Side-chain replacements in a minibinder against a Streptomyces HAMP domain-containing protein

A lone tryptophan stands out on a mostly helical site otherwise rich in aliphatic side chains. The target is a HAMP domain-containing protein from an unclassified Streptomyces, and the sequence used may be just one domain of it. All structures and binding outcomes here are computed by a model rather than measured.

Target sequence: EVTRVAREVGTEGNLGGQADVKGVSGTWRDLTDSVNFMAGNLTAQVRSIAQVATAVAQGDLSQKIAVTARGEILELKETINTMVDQSR

Starting binder sequence: DPEYLELLKKVLKALKKFLNVIKEQEEIAQEAIEIIKEDMKRANDPNDPEALRHIAELRKIKKNIEADREEIEKVIEEVEEEIEKEEEEQ

Predicted structure:
Amino acid sequence: EVTRVAREVGTEGNLGGQADVKGVSGTWRDLTDSVNFMAGNLTAQVRSIAQVATAVAQGDLSQKIAVTARGEILELKETINTMVDQSR
Amino acid sequence: DPEYLELLKKVLKALKKFLNVIKEQEEIAQEAIEIIKEDMKRANDPNDPEALRHIAELRKIKKNIEADREEIEKVIEEVEEEIEKEEEEQ
Repeated sequence: EVTRVAREVGTEGNLGGQADVKGVSGTWRDLTDSVNFMAGNLTAQVRSIAQVATAVAQGDLSQKIAVTARGEILELKETINTMVDQSR
Repeated sequence: DPEYLELLKKVLKALKKFLNVIKEQEEIAQEAIEIIKEDMKRANDPNDPEALRHIAELRKIKKNIEADREEIEKVIEEVEEEIEKEEEEQ
């Protein structure tokens, strides 16, 4: 009885810095999912911004960024779209 | 055209700020990989199939971020070339 309990505590206790309600693989899934969500949002923004910036560099001032954006990307969107409107 | 040149310079500045965001996300993806690797090392289980599965997925995601970075870098070069062209025409 005591030996059995000591073995179970020893296994779990030796992992004291790894006290985790979900287990390690659930944590890895959460991390991977978060990174995937971040990267997917980035790709959508890259495609829209690259298209409009390329058009501006070719002298085509008729295109605006339409995607929803926040933070630094919103600043870029507003800068390009405002300048497109003013260049008309 | 002075107004077009000024627009190009503002676009370039904004693209470089966006490039920094992309680089930060690339670093986050790499840090996620290192976290899982460190977990395997601490458990003395370097061949945990679930950990390796997630590392492989994160590496795919990182490659996608790298492709996005390269696309923006190409656009930055195009804008820089157009700025140089416009400055020579003055």

The 90-residue binder lays two helices along the target. Its first helix runs from target Val56 past Leu42 to the tryptophan, Trp28, and the second runs back. Replacements always refer to the binder. Each candidate is compared with the parent sequence, the best design up to that point, and is carried forward only if it outperforms that parent.

The candidate p.Ala14Tyr/p.Gln25Ile leaves predicted binding unchanged. Binder Ala14 touches target Leu76, and the larger tyrosine also reaches Ile49 and Ile73. Isoleucine at binder position 25 meets target Met38 and Leu42, as glutamine does. The extra hydrophobic coverage brings no evident return.

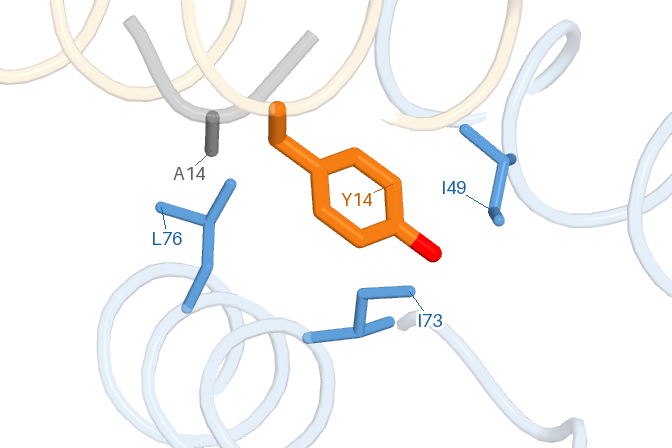
The p.Ala14Tyr replacement beside target Ile49, Ile73 and Leu76, with the old side chain in gray, the new one in orange and target residues in blue. Dashes in these pictures mark polar contacts in a single prediction; some don't hold up in repeat predictions, and the text doesn't count them.

The pair p.Tyr4Gly/p.Glu71Asp is predicted to be harmless. Glycine gives up the hydrogen bonds from binder Tyr4 to the backbone of target Val56 and Gly59. The shorter Asp71 only grazes target Val46, whereas glutamate lies against both Val46 and Ala50. Both original side chains therefore appear dispensable.

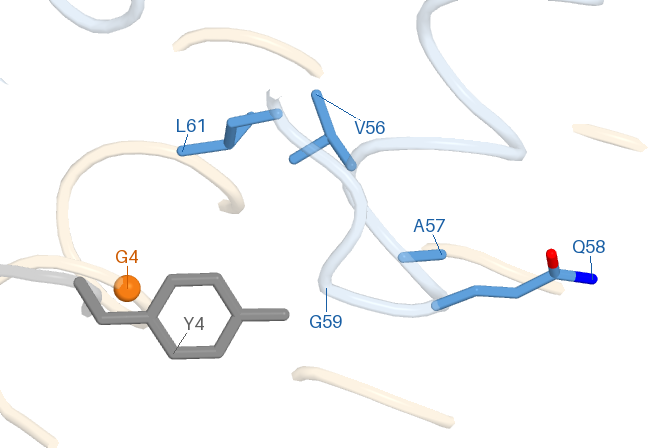
Position of p.Tyr4Gly near target Val56, Ala57 and Gly59.

With p.Leu58Arg/p.Val75Met, predicted binding is greatly reduced. In the parent, binder Leu58 rests on target Thr32 and Val35, and binder Val75 on target Ala50 and Ala53. The candidate cannot be placed reliably, so its contacts are unknown. Burying a charge against valine, or crowding the two alanines with a longer side chain, could each explain the loss.

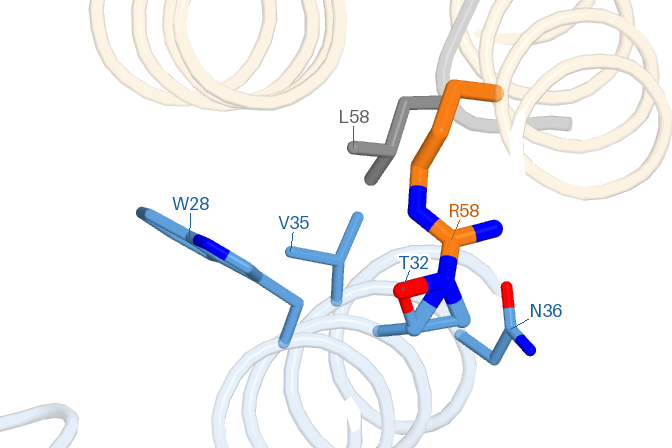
The p.Leu58Arg replacement with target Trp28, Thr32, Val35 and Asn36.

Introducing p.Lys10Ile/p.Ala32Trp makes no appreciable difference in silico. Binder position 10 stays peripheral, brushing target Leu76 instead of Thr79. Tryptophan keeps the alanine's contact with target Leu31 and adds Val35, while the binder's neighboring Ile28 loses target Met38. There seems to be room for a large ring here, but no need for one.

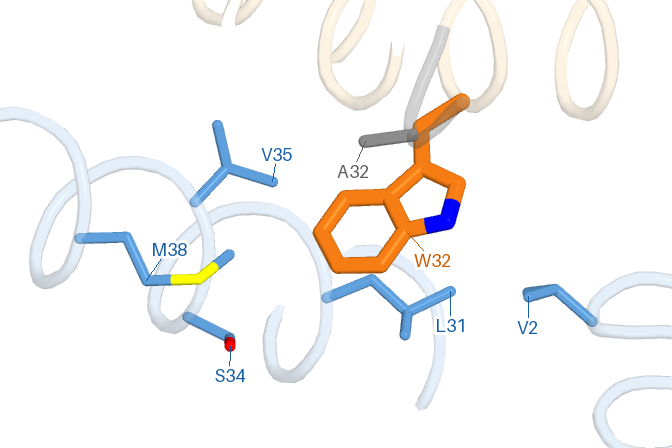
View of p.Ala32Trp alongside target Leu31, Val35 and Met38.

For p.Ala51Leu/p.Glu82Met, the modelled interaction is about as strong as the parent's. The new side chains keep their predecessors' partners, target Trp28 and Ala57 respectively. Around that tryptophan, binder Ile35 gains contact, Asp48 and Glu50 lose it, and Asp39 loses its hydrogen bond, an apparently even exchange.

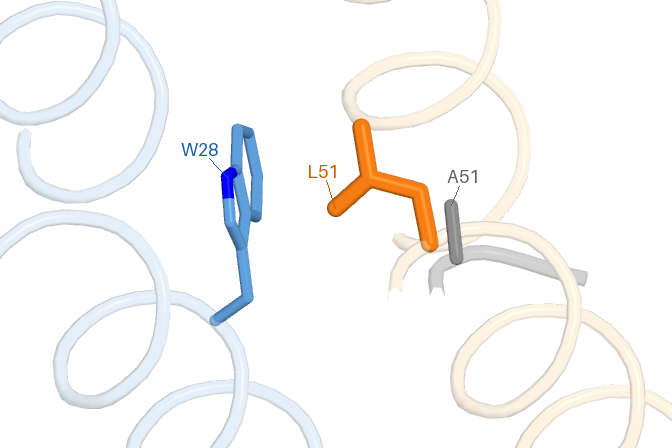
The p.Ala51Leu replacement next to target Trp28.

The candidate p.Lys17Phe/p.Ala51Ser is also expected to leave affinity unchanged. Phenylalanine settles against target Glu72 and Ile73, where lysine only skims Glu72. Binder Ser51 hydrogen-bonds to target Trp28 as binder Asp39 stops doing so, which may amount to swapping one polar partner for another.

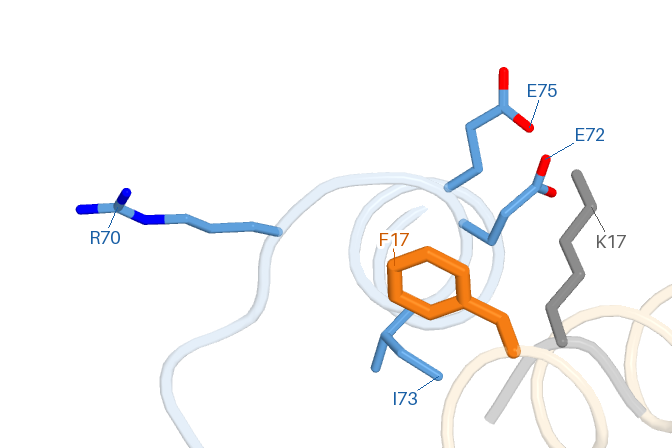
Position of p.Lys17Phe near target Glu72, Ile73 and Glu75.

Combining p.Ile22Tyr/p.Gln25Trp is predicted to be harmful. Both original residues touch target Leu42, and both replacements reach further. Tyrosine adds target Val46 and hydrogen bonds to the backbone of Leu42 and Thr43, and tryptophan adds Val35. However, binder Phe18 loses target Leu42 and Val46. The new rings may displace a better-fitting one, although neither can be blamed individually.

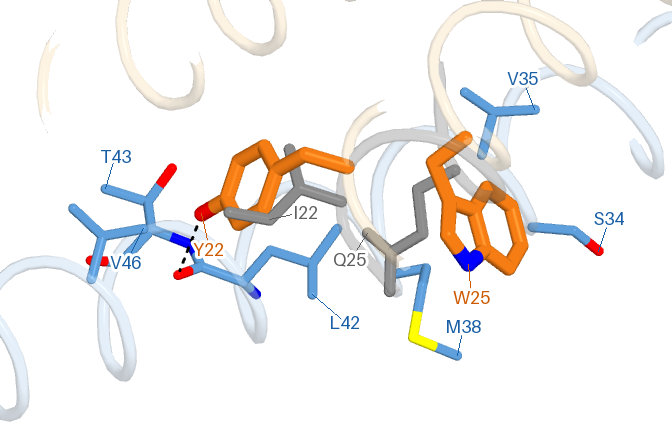
The p.Ile22Tyr/p.Gln25Trp replacements near target Val35, Met38, Leu42, Thr43 and Val46, with the old binder superimposed on the new pose.

The p.His54Thr/p.Ile65Ala candidate underperforms in silico. Binder His54 lies against target Trp28 and Arg29 and hydrogen-bonds to Thr32, whereas threonine keeps only a simple contact with Thr32. Alanine fails to reach target Ala39 and Leu42, which binder Ile65 covers. Both replacements remove side-chain bulk from the interface, and either could account for the result.

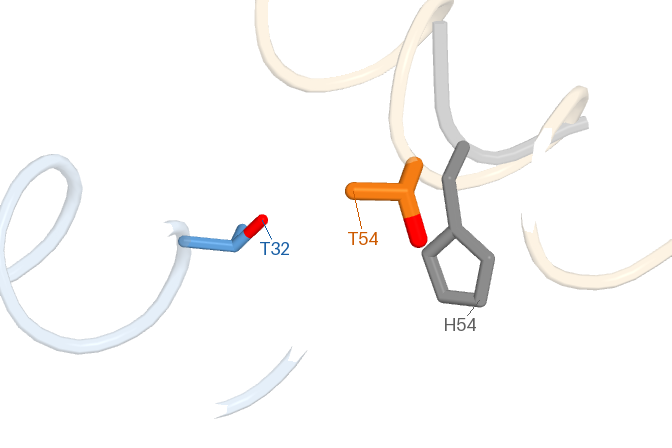
The p.His54Thr replacement beside target Thr32, with the old binder superimposed on the new pose.

Predicted binding is unchanged by p.Lys10Leu/p.Glu50Tyr. Leucine at binder position 10 finds target Met83. Tyrosine retains the glutamate's contact with target Trp28, extends to Ser25 and hydrogen-bonds to Arg29. These additions lie toward the ends of the interface, where solvent exposure may limit their value.

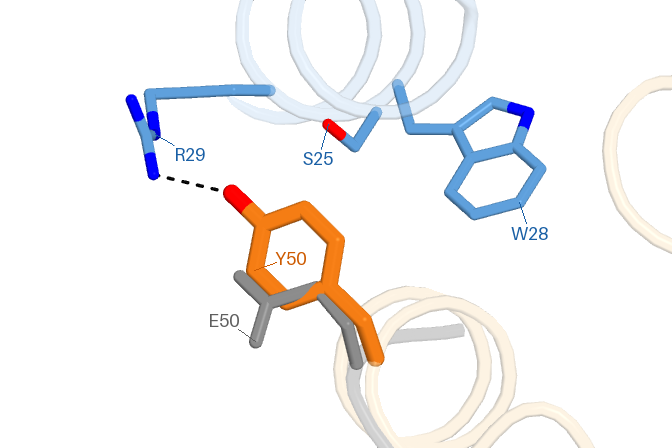
View of p.Glu50Tyr with target Ser25, Trp28 and Arg29.

The replacements p.Ala51Ile/p.Glu71Ile perform on a par with the parent in silico. Binder Ile51 remains against target Trp28, so this position tolerates alanine, serine, leucine and isoleucine in the combinations tried. Binder Ile71 keeps target Val46 but loses Ala50, and removing the charge offers no visible advantage.

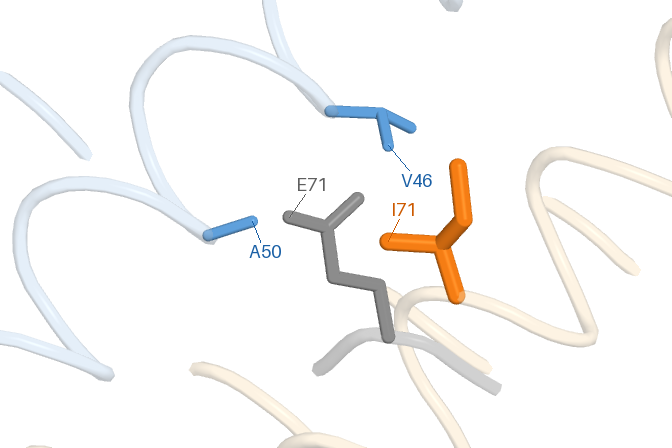
The p.Glu71Ile replacement near target Val46 and Ala50.

The pair p.Asp39Ser/p.Val79Tyr is expected to enhance affinity. Binder Val79 scarcely reaches target Ala53 and Ala57, but tyrosine lies across both and hydrogen-bonds to the Ala53 backbone. Alanines leave a shallow surface with accessible backbone, which plausibly suits a flat ring bearing a hydroxyl. Binder Ser39 still touches target Trp28, without the aspartate's charge or hydrogen bond. Nearby on the first helix, binder Val11 gains target Ile80. The two replacements cannot be credited separately, and both enter the parent sequence.

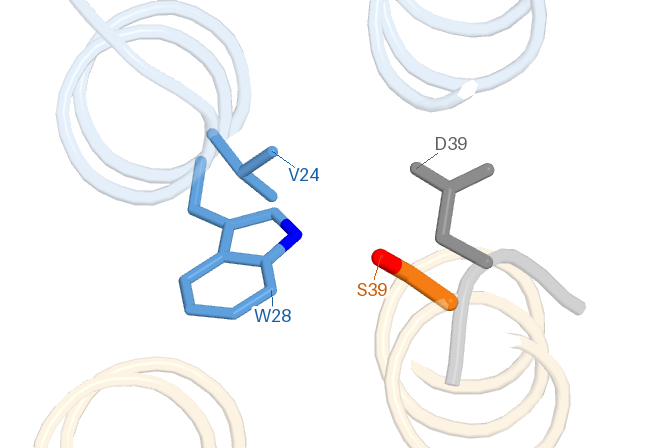
Position of p.Asp39Ser beside target Val24 and Trp28.

Against this parent, p.Ala32Ser/p.Glu50Lys is predicted to be harmless. Serine maintains the alanine's contact with target Leu31. Lysine makes only glancing contact with target Ser25 and Trp28, loosening the glutamate's hold on the ring. Tolerance of a charge reversal suggests that binder position 50 contributes little.

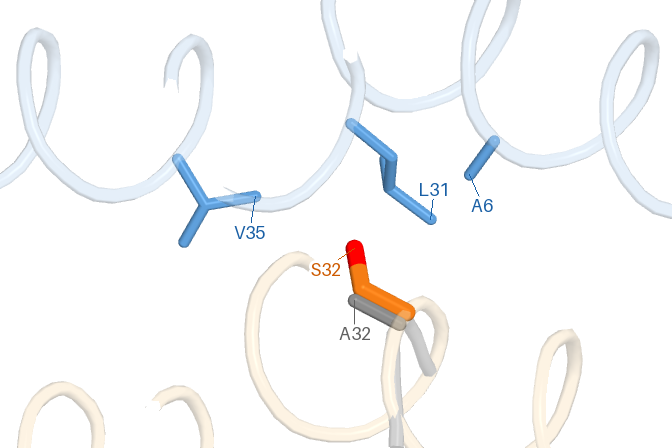
The p.Ala32Ser replacement with target Ala6, Leu31 and Val35.

With p.Phe18Trp/p.Tyr79Met, the modelled interaction gets weaker. Binder Phe18 sits among target Leu42, Gln45, Val46, Ile49 and Ile73. Tryptophan, though larger, loses Val46 and Ile49, suggesting a poorer fit to this largely hydrophobic patch. Methionine still touches target Ala53, but gives up Ala57 and the backbone hydrogen bond. Either loss may matter.

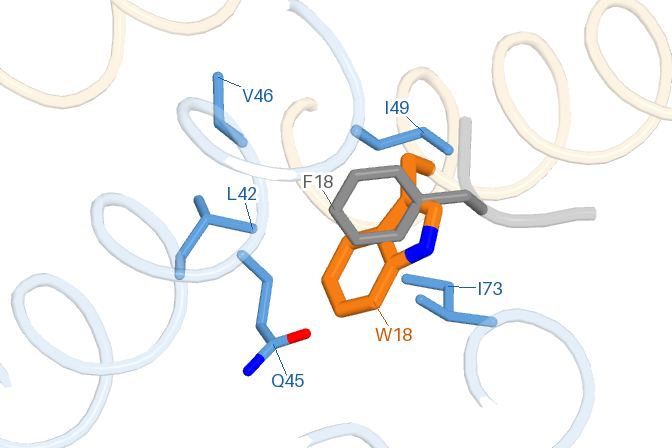
View of p.Phe18Trp among target Leu42, Gln45, Val46, Ile49 and Ile73.

The candidate p.Ala43Ile/p.His54Gln shows no change in predicted binding. Isoleucine brings binder position 43, previously out of steady contact, up to target Trp28. Glutamine reproduces the histidine's contacts with target Trp28 and Arg29 and its hydrogen bond to Thr32, consistent with their similar reach and polarity.

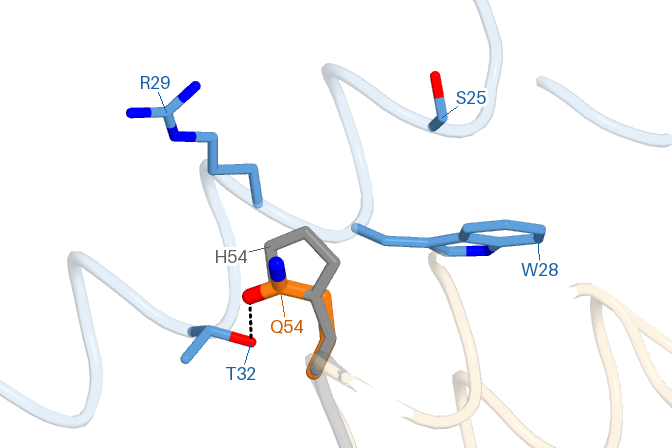
The p.His54Gln replacement near target Trp28, Arg29 and Thr32.

In silico, p.Arg53Lys/p.His54Tyr matches the parent. Neither basic residue at binder position 53 engages the target steadily. Tyrosine covers target Trp28, Arg29 and Thr32 without the hydrogen bond. Taken with the glutamine and threonine candidates, this suggests that reach matters more than hydrogen bonding at binder position 54.

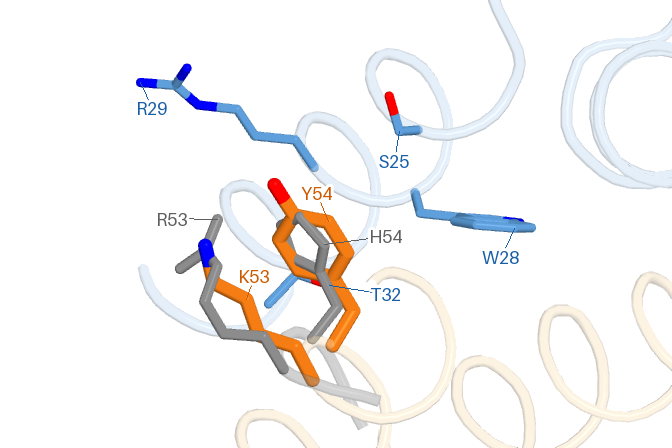
The p.Arg53Lys/p.His54Tyr replacements shown with target Trp28, Arg29 and Thr32.

Expected affinity stays level with p.Tyr4Trp/p.Glu78Tyr. Tryptophan lies against target Val56, Ala57 and Gly59 in place of the tyrosine's hydrogen bonds to their backbone. Binder Tyr78 keeps the glutamate's contact with target Ala57 and adds Gln58. As the earlier glycine implies, binder position 4 seems permissive.

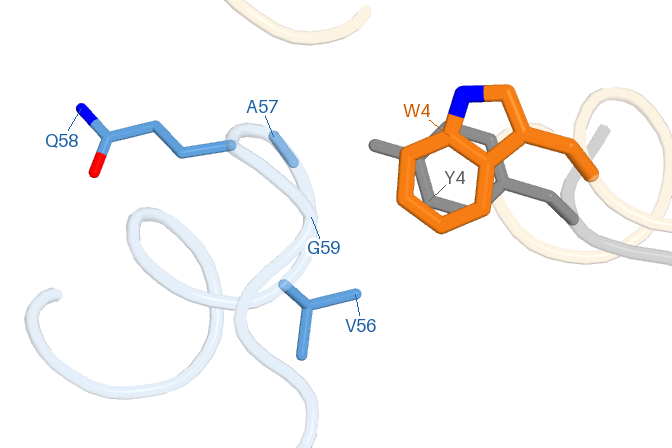
Position of p.Tyr4Trp beside target Val56, Ala57, Gln58 and Gly59.

The pair p.Glu3Arg/p.Val11Gln has no appreciable effect on predicted binding. Arginine drops the glutamate's marginal contact with target Met83. Glutamine keeps the valine's partner, target Ile80, adds Leu76 and Thr79, and hydrogen-bonds to the Thr79 backbone. Binder Tyr4 meanwhile trades its backbone hydrogen bonds for contact with target Met83, so this end of the helix appears able to shift without net cost.

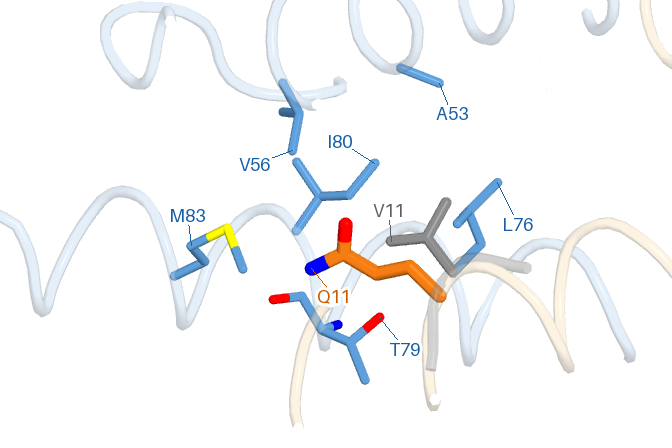
The p.Val11Gln replacement near target Leu76, Thr79, Ile80 and Met83.

Introducing p.Phe18Ile/p.Ile36Met is expected to reduce affinity. Isoleucine at binder position 18 retains target Ile49 and Ile73 but loses Leu42, Gln45 and Val46. Methionine keeps target Trp28 and adds Leu31, which binder Ile35 gives up. Both a larger and a smaller residue thus cover less of the patch than phenylalanine. This points to position 18, although neither is tested alone.

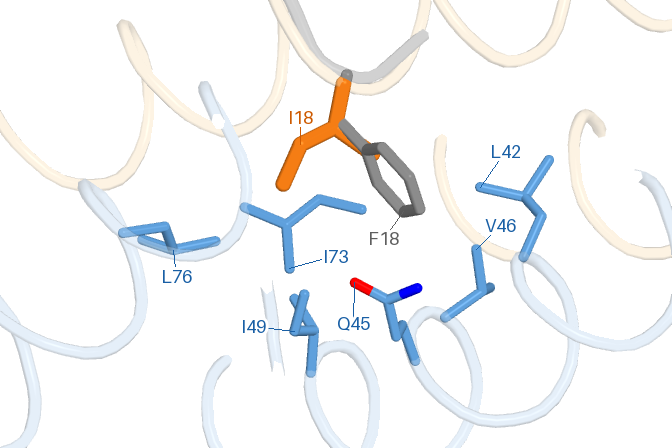
View of p.Phe18Ile among target Leu42, Gln45, Val46, Ile49 and Ile73.

The p.Ala14Gly/p.Glu78Ile candidate outperforms the parent in silico. Glycine only skims target Leu76, which alanine rests against. Isoleucine makes marginal contact with target Thr54 and Ala57, where glutamate lies on Ala57. Elsewhere, binder Ile22 gains target Val46. These contacts do not readily explain the improvement, and neither replacement can be singled out. Both are carried forward.

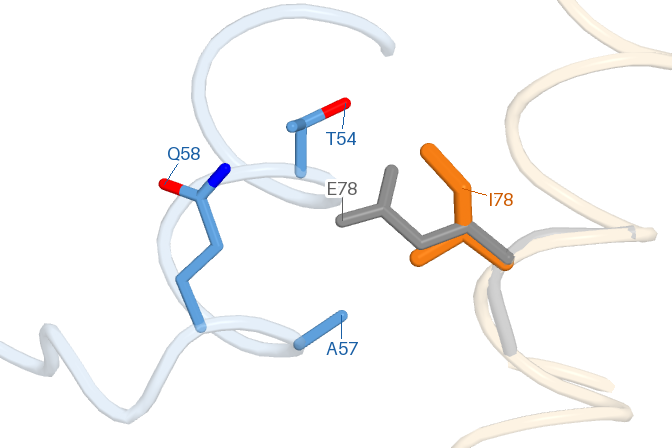
The p.Glu78Ile replacement beside target Thr54, Ala57 and Gln58.

The best design overall carries p.Ala14Gly/p.Asp39Ser/p.Glu78Ile/p.Val79Tyr. Its predicted binding is greatly improved over the starting design, and its interface is modelled with confidence.

Final binder sequence: DPEYLELLKKVLKGLKKFLNVIKEQEEIAQEAIEIIKESMKRANDPNDPEALRHIAELRKIKKNIEADREEIEKVIEIYEEEIEKEEEEQ

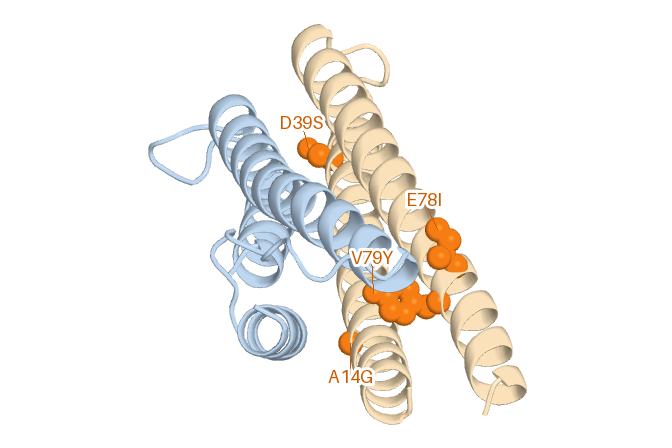
The whole final complex, with the target in pale blue, the binder in pale orange and side chains that differ from the start as orange spheres.

The predictions favor a binder that follows the target's hydrophobic surface with closely fitting side chains. At the center, they favor phenylalanine at binder position 18, spanning target Leu42, Val46, Ile49 and Ile73, with isoleucine at positions 22 and 65 flanking Leu42. Toward target Trp28, they favor leucine at binder position 58 against target Thr32 and Val35, and a residue with the reach of histidine, glutamine or tyrosine at position 54. At the opposite end, the preferred arrangement has binder Val75 on target Ala50 and binder Tyr79 across target Ala53 and Ala57, bonded to the backbone. Binder Ser39, Gly14 and Ile78 accompany the predicted gains. All these assignments are inferred from paired replacements.

Binder positions 4, 10, 32, 50, 51 and 71 accept varied chemistry in the model, and extra contacts around target Trp28 bring no predicted benefit in the candidates that add them. The predictions argue against resizing binder Phe18, crowding it with aromatic rings at both 22 and 25, and shortening 54 and 65 together. Most strongly, they disfavor combining arginine at binder position 58 with methionine at 75.